The site on this Reelin domain-containing protein from Latimeria chalumnae poses a mixed chemical problem. It is built largely of loops and strands, with aromatic and aliphatic side chains lying among histidines, lysines and exposed backbone. A binder has to cover the greasy surfaces without burying polar groups that have no partner. Every structure and binding change here is computed by a model, not measured.

The target sequence is: MKVQVALLSWACAGLCLISYTAGFSHGAGHSACSDMRPKHISTQPQNPKSNYISVYTNKSSYLPGDNMPVTVRSTRDFMGFLIQARRLSDDRIAGTFVVIPPGSKLLTCFEDGDTVTHSDKSLKRNLSFVWRAPDQPIGNIKFFVSIVQSYFVYWARIESAVVSD

The starting binder, a minibinder of 80 residues, is: EDSLRVERALILQVAPGEENPDLSGAEDLDPEIALEILKEHLRYTPEELQVSEDGMAVRFFYIDDDGNRYLIQALIDWDF

Mutations are always in the binder, and each mutant is made from the running best, initially this starting design.

We begin with Pro46→Leu, in a loop where the proline rests against the target's Met1 and Val3. It likely leaves the binder neither tighter nor looser. Leucine keeps Met1 but lets go of Val3, so the larger side chain apparently finds nothing extra to cover.

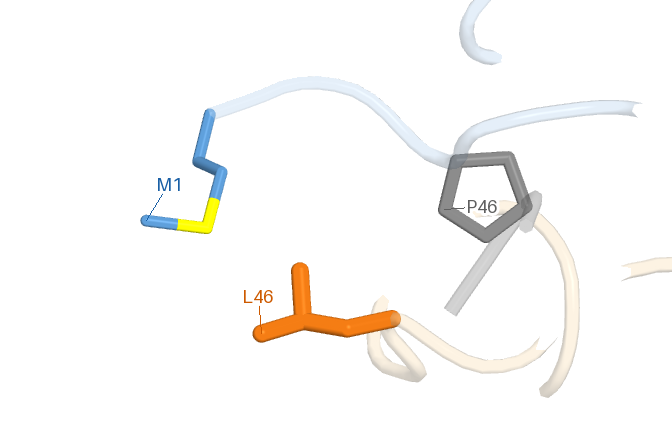
Pro46→Leu near target Met1, with the old binder laid onto the new pose, the old side chain gray, the new one orange and target residues blue. In every panel, a dashed line is a polar contact in that particular model; the text counts only contacts that most of the models share.

Glu7→Arg reverses a charge on the first strand, where the glutamate has no stable partner. The mutant is predicted to perform like the running best. Arginine only grazes the target's Ser19, Ala22 and Gly23, probably too lightly for its charge to matter.

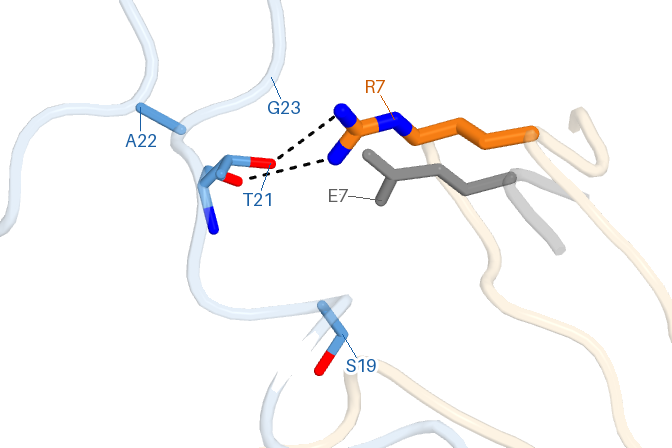
Glu7→Arg with target Ser19, Thr21, Ala22 and Gly23.

Next comes Asp2→Ile + Gln73→Met. Asp2 lies against the target's Ile41 and Tyr151, hydrogen bonding to the tyrosine, while Gln73 contacts target Trp10 and Leu15. The computed change in binding is a decrease. The model cannot place this mutant reliably, so there are no new contacts to read. Both mutations remove polar groups, and either could be responsible.

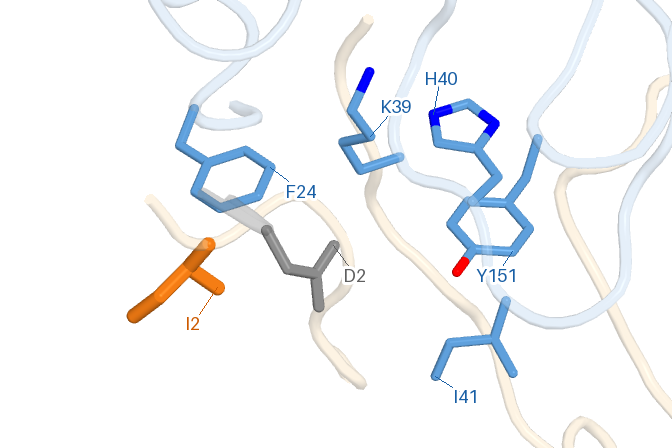
Asp2→Ile with target Phe24, Lys39, His40, Ile41 and Tyr151.

Phe80→Trp alters the binder's C-terminal residue, whose ring sits in a pocket formed by the target's Ala28, Ala32, Arg37, Pro38, Phe81, Leu82, His118 and Val148. This likely makes a much tighter binder, and it becomes the running best. The indole keeps those neighbours and also reaches Gly27, Met36 and Ser146. I infer that phenylalanine leaves room in this largely nonpolar pocket, which the bigger ring fills.

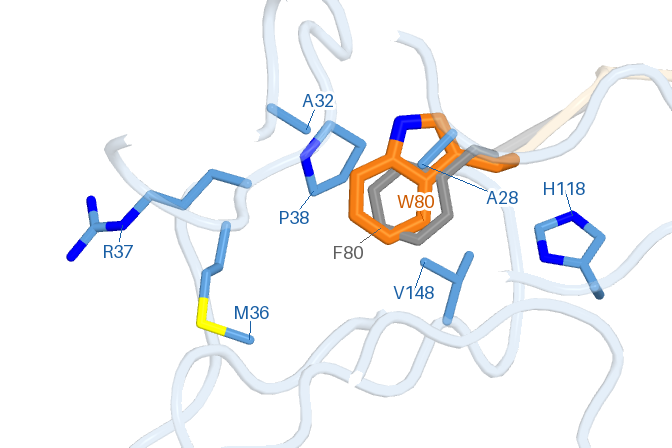
Phe80→Trp with target Ala28, Ala32, Met36, Arg37, Pro38, His118 and Val148.

In Lys39→Val + Met56→Asn, the helix lysine leans on target Ile41 and the loop methionine on target Tyr20. The pair is predicted to outperform the running best, and both are carried forward. Valine stays on Ile41, Asn56 has no lasting contact, and binder Asp79 gains a salt bridge to target Lys121. A small hydrocarbon may suit an isoleucine neighbour better than a flexible, charged lysine does, but the two mutations cannot be separated.

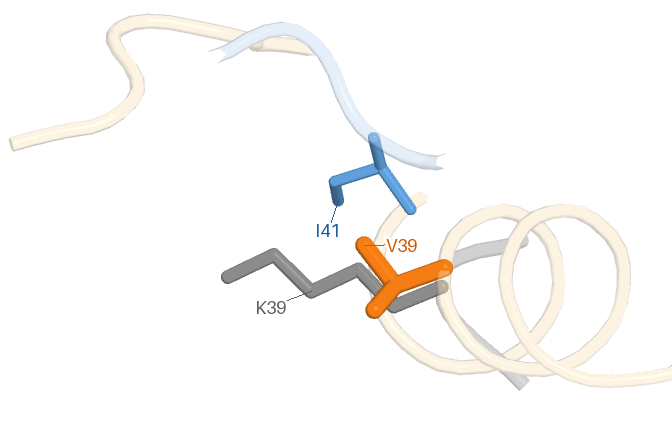
Lys39→Val with target Ile41.

Arg8→Lys + Asp77→Ser changes an arginine that has no stable contact in this pose and an aspartate salt-bridged to target Lys121. The predicted change in binding is essentially none. Lys8 picks up target Leu15, Ser77 merely brushes Lys121, and Asp79 loses its bridge to that lysine too. Either these ion pairs are worth little or the new packing offsets their loss.

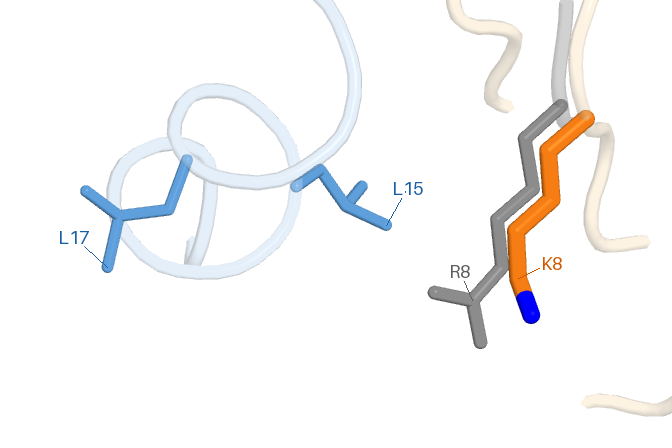
Arg8→Lys with target Leu15 and Leu17.

Now take Asp2→Phe + Glu7→Asn + Leu10→Phe + Ala26→Glu. In the running best, Asp2 hydrogen bonds to target Tyr151, Glu7 to target Ser19, Leu10 lies on target Trp10, and Ala26 has no regular partner. The result is likely a far looser binder. The pose moves: Phe2 settles on Ile41 and holds Tyr151 only through a backbone hydrogen bond, Asn7 loses Ser19, Phe10 leaves Trp10, and Glu26 remains unengaged. Any of those losses could contribute.

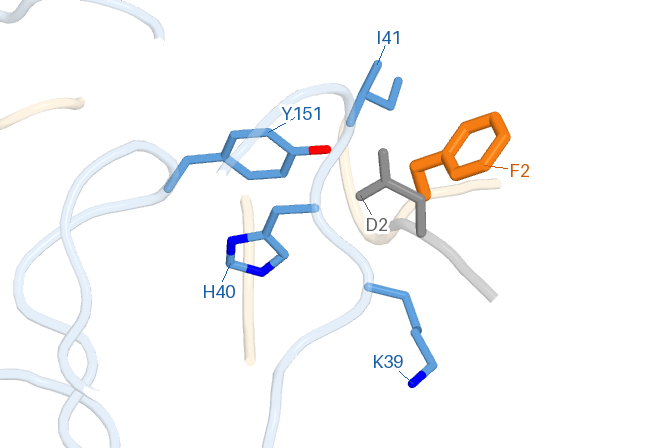
Asp2→Phe with target Lys39, His40, Ile41 and Tyr151.

Arg5→Phe + Trp80→Leu replaces an arginine close to the like charge of target Lys121, along with the tryptophan in the pocket. The mutant is predicted to underperform the running best by a wide margin. No trustworthy pose emerges. An underfilled pocket is my first suspect, since leucine is smaller than either ring tried there, although Phe5 may share the blame.

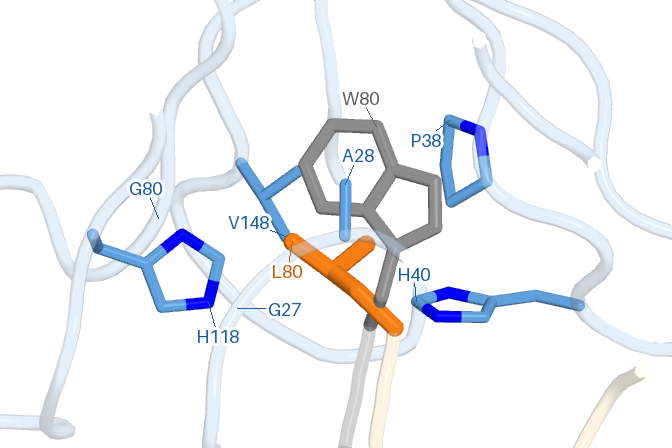
Trp80→Leu with target Gly27, Ala28, Pro38, His40, Gly80, His118 and Val148.

Arg5→Gln + Asp79→Tyr changes the same arginine and an aspartate that touches target His26, pairs with Lys121, and makes backbone hydrogen bonds to Ser25 and His118. Computed binding decreases. Gln5 finds no partner, while Tyr79 keeps the backbone bonds and lies against Ser25 and His26 but cannot form the salt bridge. Losing the acid may cost more than is gained by removing the repulsion at position 5.

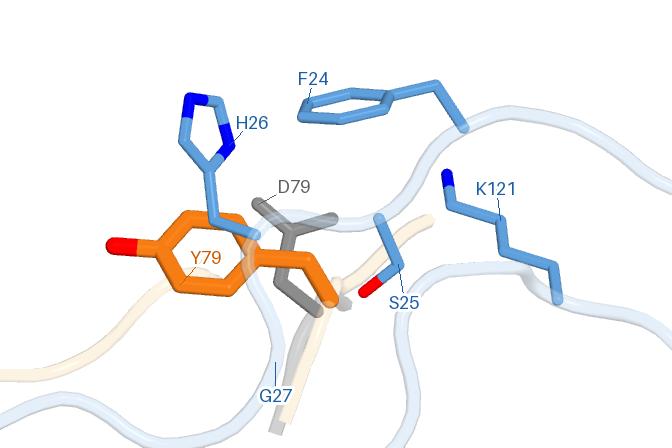
Asp79→Tyr with target Phe24, Ser25, His26, Gly27 and Lys121.

Thr45→Ser trims a loop residue that has no consistent contact with the target. The binder is likely no tighter and no looser. Serine is equally unengaged, so the missing methyl group presumably has little to do with the interface.

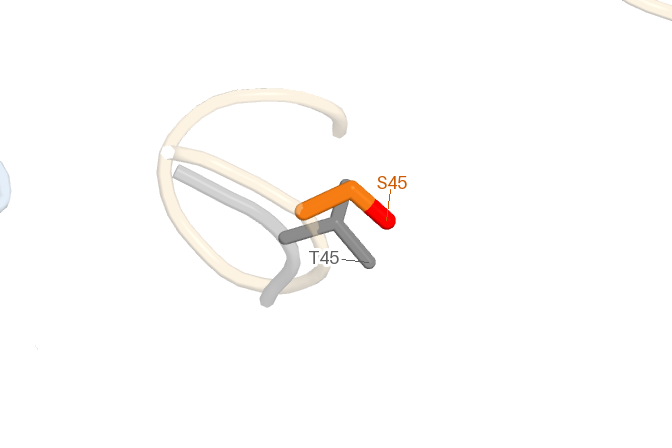
Thr45→Ser, with no target residue near enough to draw.

Then comes Leu4→Phe + Leu23→Phe + Leu42→Tyr + Gln73→Leu. On the target, Leu4 covers Tyr151, Leu23 skims Leu8, Leu42 sits on Ile41 and Phe152, and Gln73 contacts Leu7 and Trp10. This mutant is predicted to fall far short of the running best. The model finds no convincing arrangement for it. Swapping three leucines for aromatic rings could crowd the interface or the fold, and Gln73 again loses its amide, but no single cause is isolated.

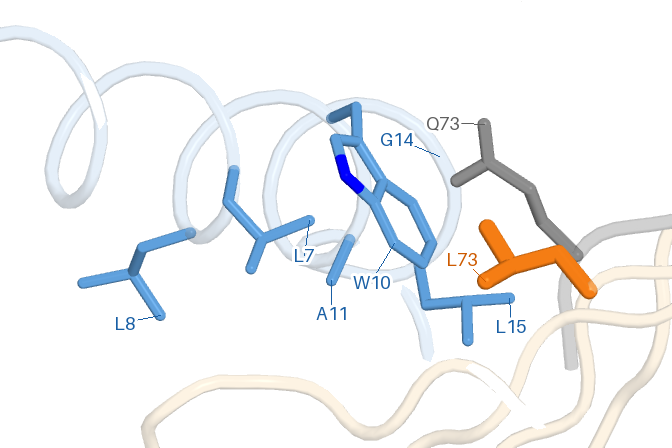
Gln73→Leu with target Leu7, Leu8, Trp10, Ala11, Gly14 and Leu15.

Asp79→Asn keeps the shape of the residue beside target His26 and Lys121 while removing its charge. The modelled change in binding is a decrease. Asparagine retains the backbone bonds and hydrogen bonds to the backbone of His26 and Gly27, but the salt bridge goes, and binder Asp2 slips off target Tyr151. Together with the tyrosine mutant, this suggests that the position prefers an acid. The bridge alone may not explain why, since it also vanished with Arg8→Lys + Asp77→Ser at no predicted net cost.

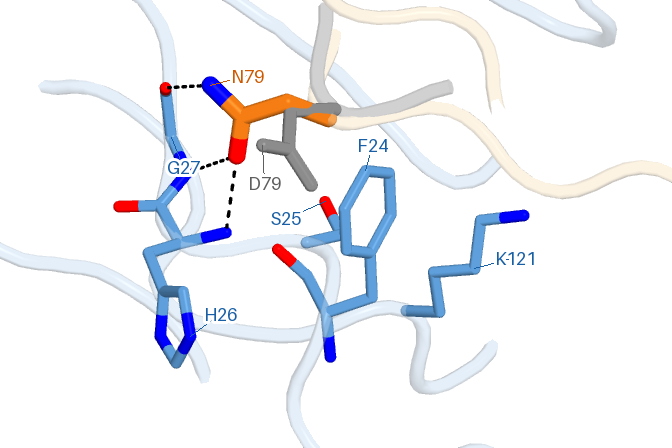
Asp79→Asn with target Phe24, Ser25, His26, Gly27 and Lys121.

Glu7→Gly + Val39→Ile + Leu42→Ile + Ile76→Val alters the partner of target Ser19 and the aliphatic residues covering target Ile41 and Phe152. It likely loosens binding greatly. The binder shifts, and although both new isoleucines keep their neighbours, Ile42 loses the backbone hydrogen bond to target Ser42, Val76 no longer reaches Phe152, and Gly7 contacts nothing. This patch may be sensitive to side-chain shape, or glycine may unsettle the first strand.

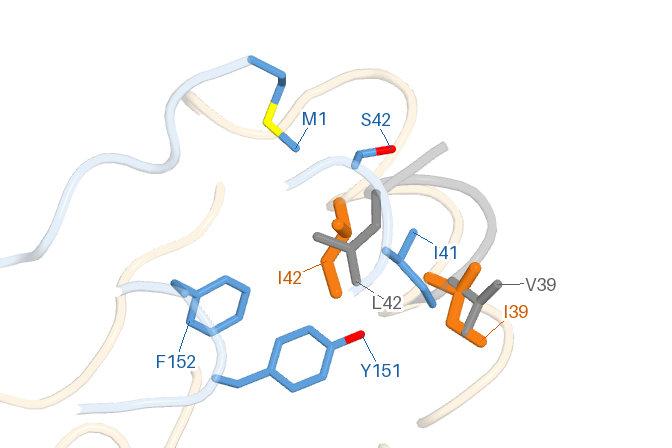
Leu42→Ile and Val39→Ile with target Met1, Ile41, Ser42, Tyr151 and Phe152.

In Glu7→Pro + Ser24→Pro + Asp54→Asn + Leu75→Phe, Glu7 starts on target Ser19, Ser24 is unengaged, Asp54 just reaches target Ser150, and Leu75 rests on target Trp10. The mutant is predicted to do far worse than the running best. In an altered pose, Asn54 gains a backbone hydrogen bond to Ser150, but neither the prolines nor Phe75 hold the target. Proline lacks the amide hydrogen used in strand pairing, so Pro7 is one plausible cause, and the lost Trp10 contact is another.

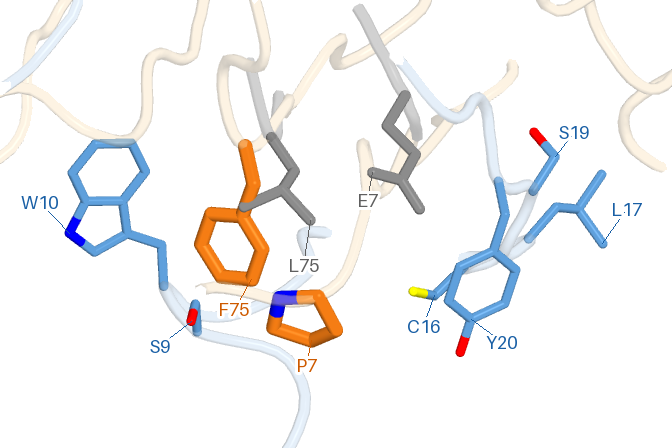
Leu75→Phe and Glu7→Pro with target Ser9, Trp10, Cys16, Leu17, Ser19 and Tyr20.

Thr45→Ser + Glu48→Asn changes two loop residues, neither in regular contact with the target. Computed binding is about unchanged. The pose moves, yet both replacements stay clear of the target, which probably explains why they matter so little.

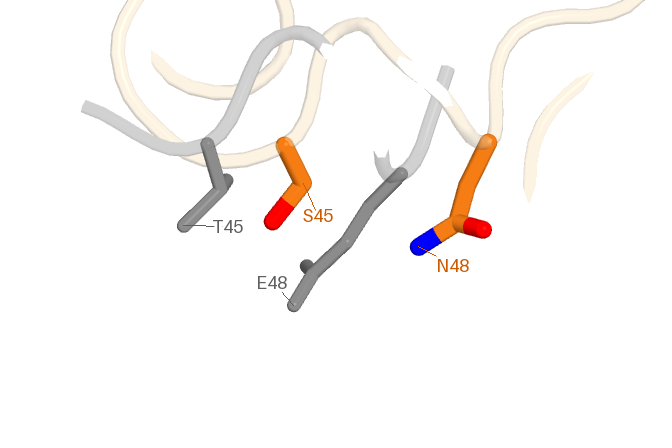
Thr45→Ser and Glu48→Asn, with no target residue within drawing range.

Arg8→Tyr + Thr45→Ser + Pro46→Asp + Glu48→Asn combines that pair with changes to the unengaged Arg8 and to Pro46, which now lies against target Ser42. This likely gives a tighter binder, and all four are kept. Tyr8 packs against the target's Trp10 and Ile18, Asn48 meets Gln4, and Ser45 and Asp46 lightly touch Met1. Since the pair alone made little difference, the gain probably involves Tyr8 or Asp46. An aromatic ring on that greasy patch is an appealing explanation, but no mutant tests it alone.

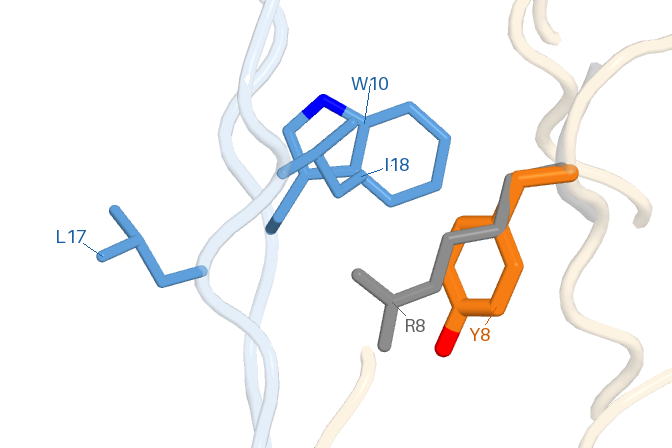
Arg8→Tyr with target Trp10, Leu17 and Ile18.

That mutant is the best overall, predicted to bind far better than the starting design through a confidently modelled interface. It carries Arg8→Tyr + Lys39→Val + Thr45→Ser + Pro46→Asp + Glu48→Asn + Met56→Asn + Phe80→Trp.

Its sequence is: EDSLRVEYALILQVAPGEENPDLSGAEDLDPEIALEILVEHLRYSDENLQVSEDGNAVRFFYIDDDGNRYLIQALIDWDW

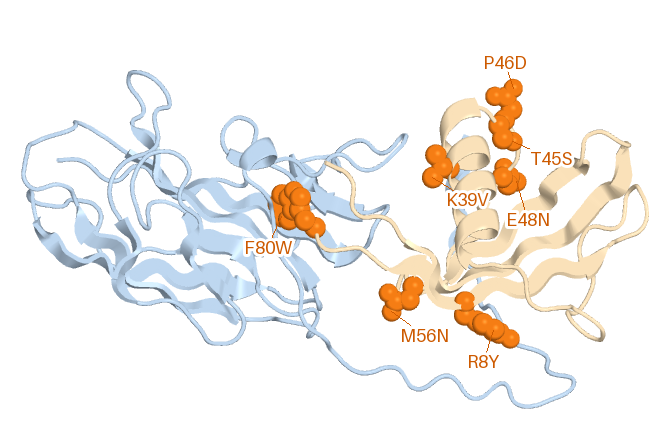
The final complex, with the target pale blue, the binder pale orange and the side chains that differ from the start as orange spheres.

Above all, the predictions favor a large aromatic at binder position 80, with tryptophan filling the target pocket around Pro38, Phe81, His118 and Val148. Beside it they favor aspartate at 79, near the target's His26 and Lys121. These are the preferences that single mutations support.

The other preferences are less certain. The best model covers target Ile41 and Phe152 with the binder's aliphatic Val39, Leu42, Leu49, Val51 and Val58, and target Trp10 with Tyr8, Leu10 and Leu75. Binder Leu4 and Trp78 lie on target Tyr151, while Asp2 and Gln73 supply hydrogen bonds to that tyrosine and to the backbone of target Ser9. Binder Leu49 and Val51 also pair, backbone to backbone, with the target's N-terminal strand.

Position 45 tolerates serine, but the predictions argue against shrinking residue 80 or neutralizing 79. From combined mutations only, they also caution against hydrophobic replacements at 2 and 73, glycine or proline at 7, and aromatic rings in place of the interface leucines.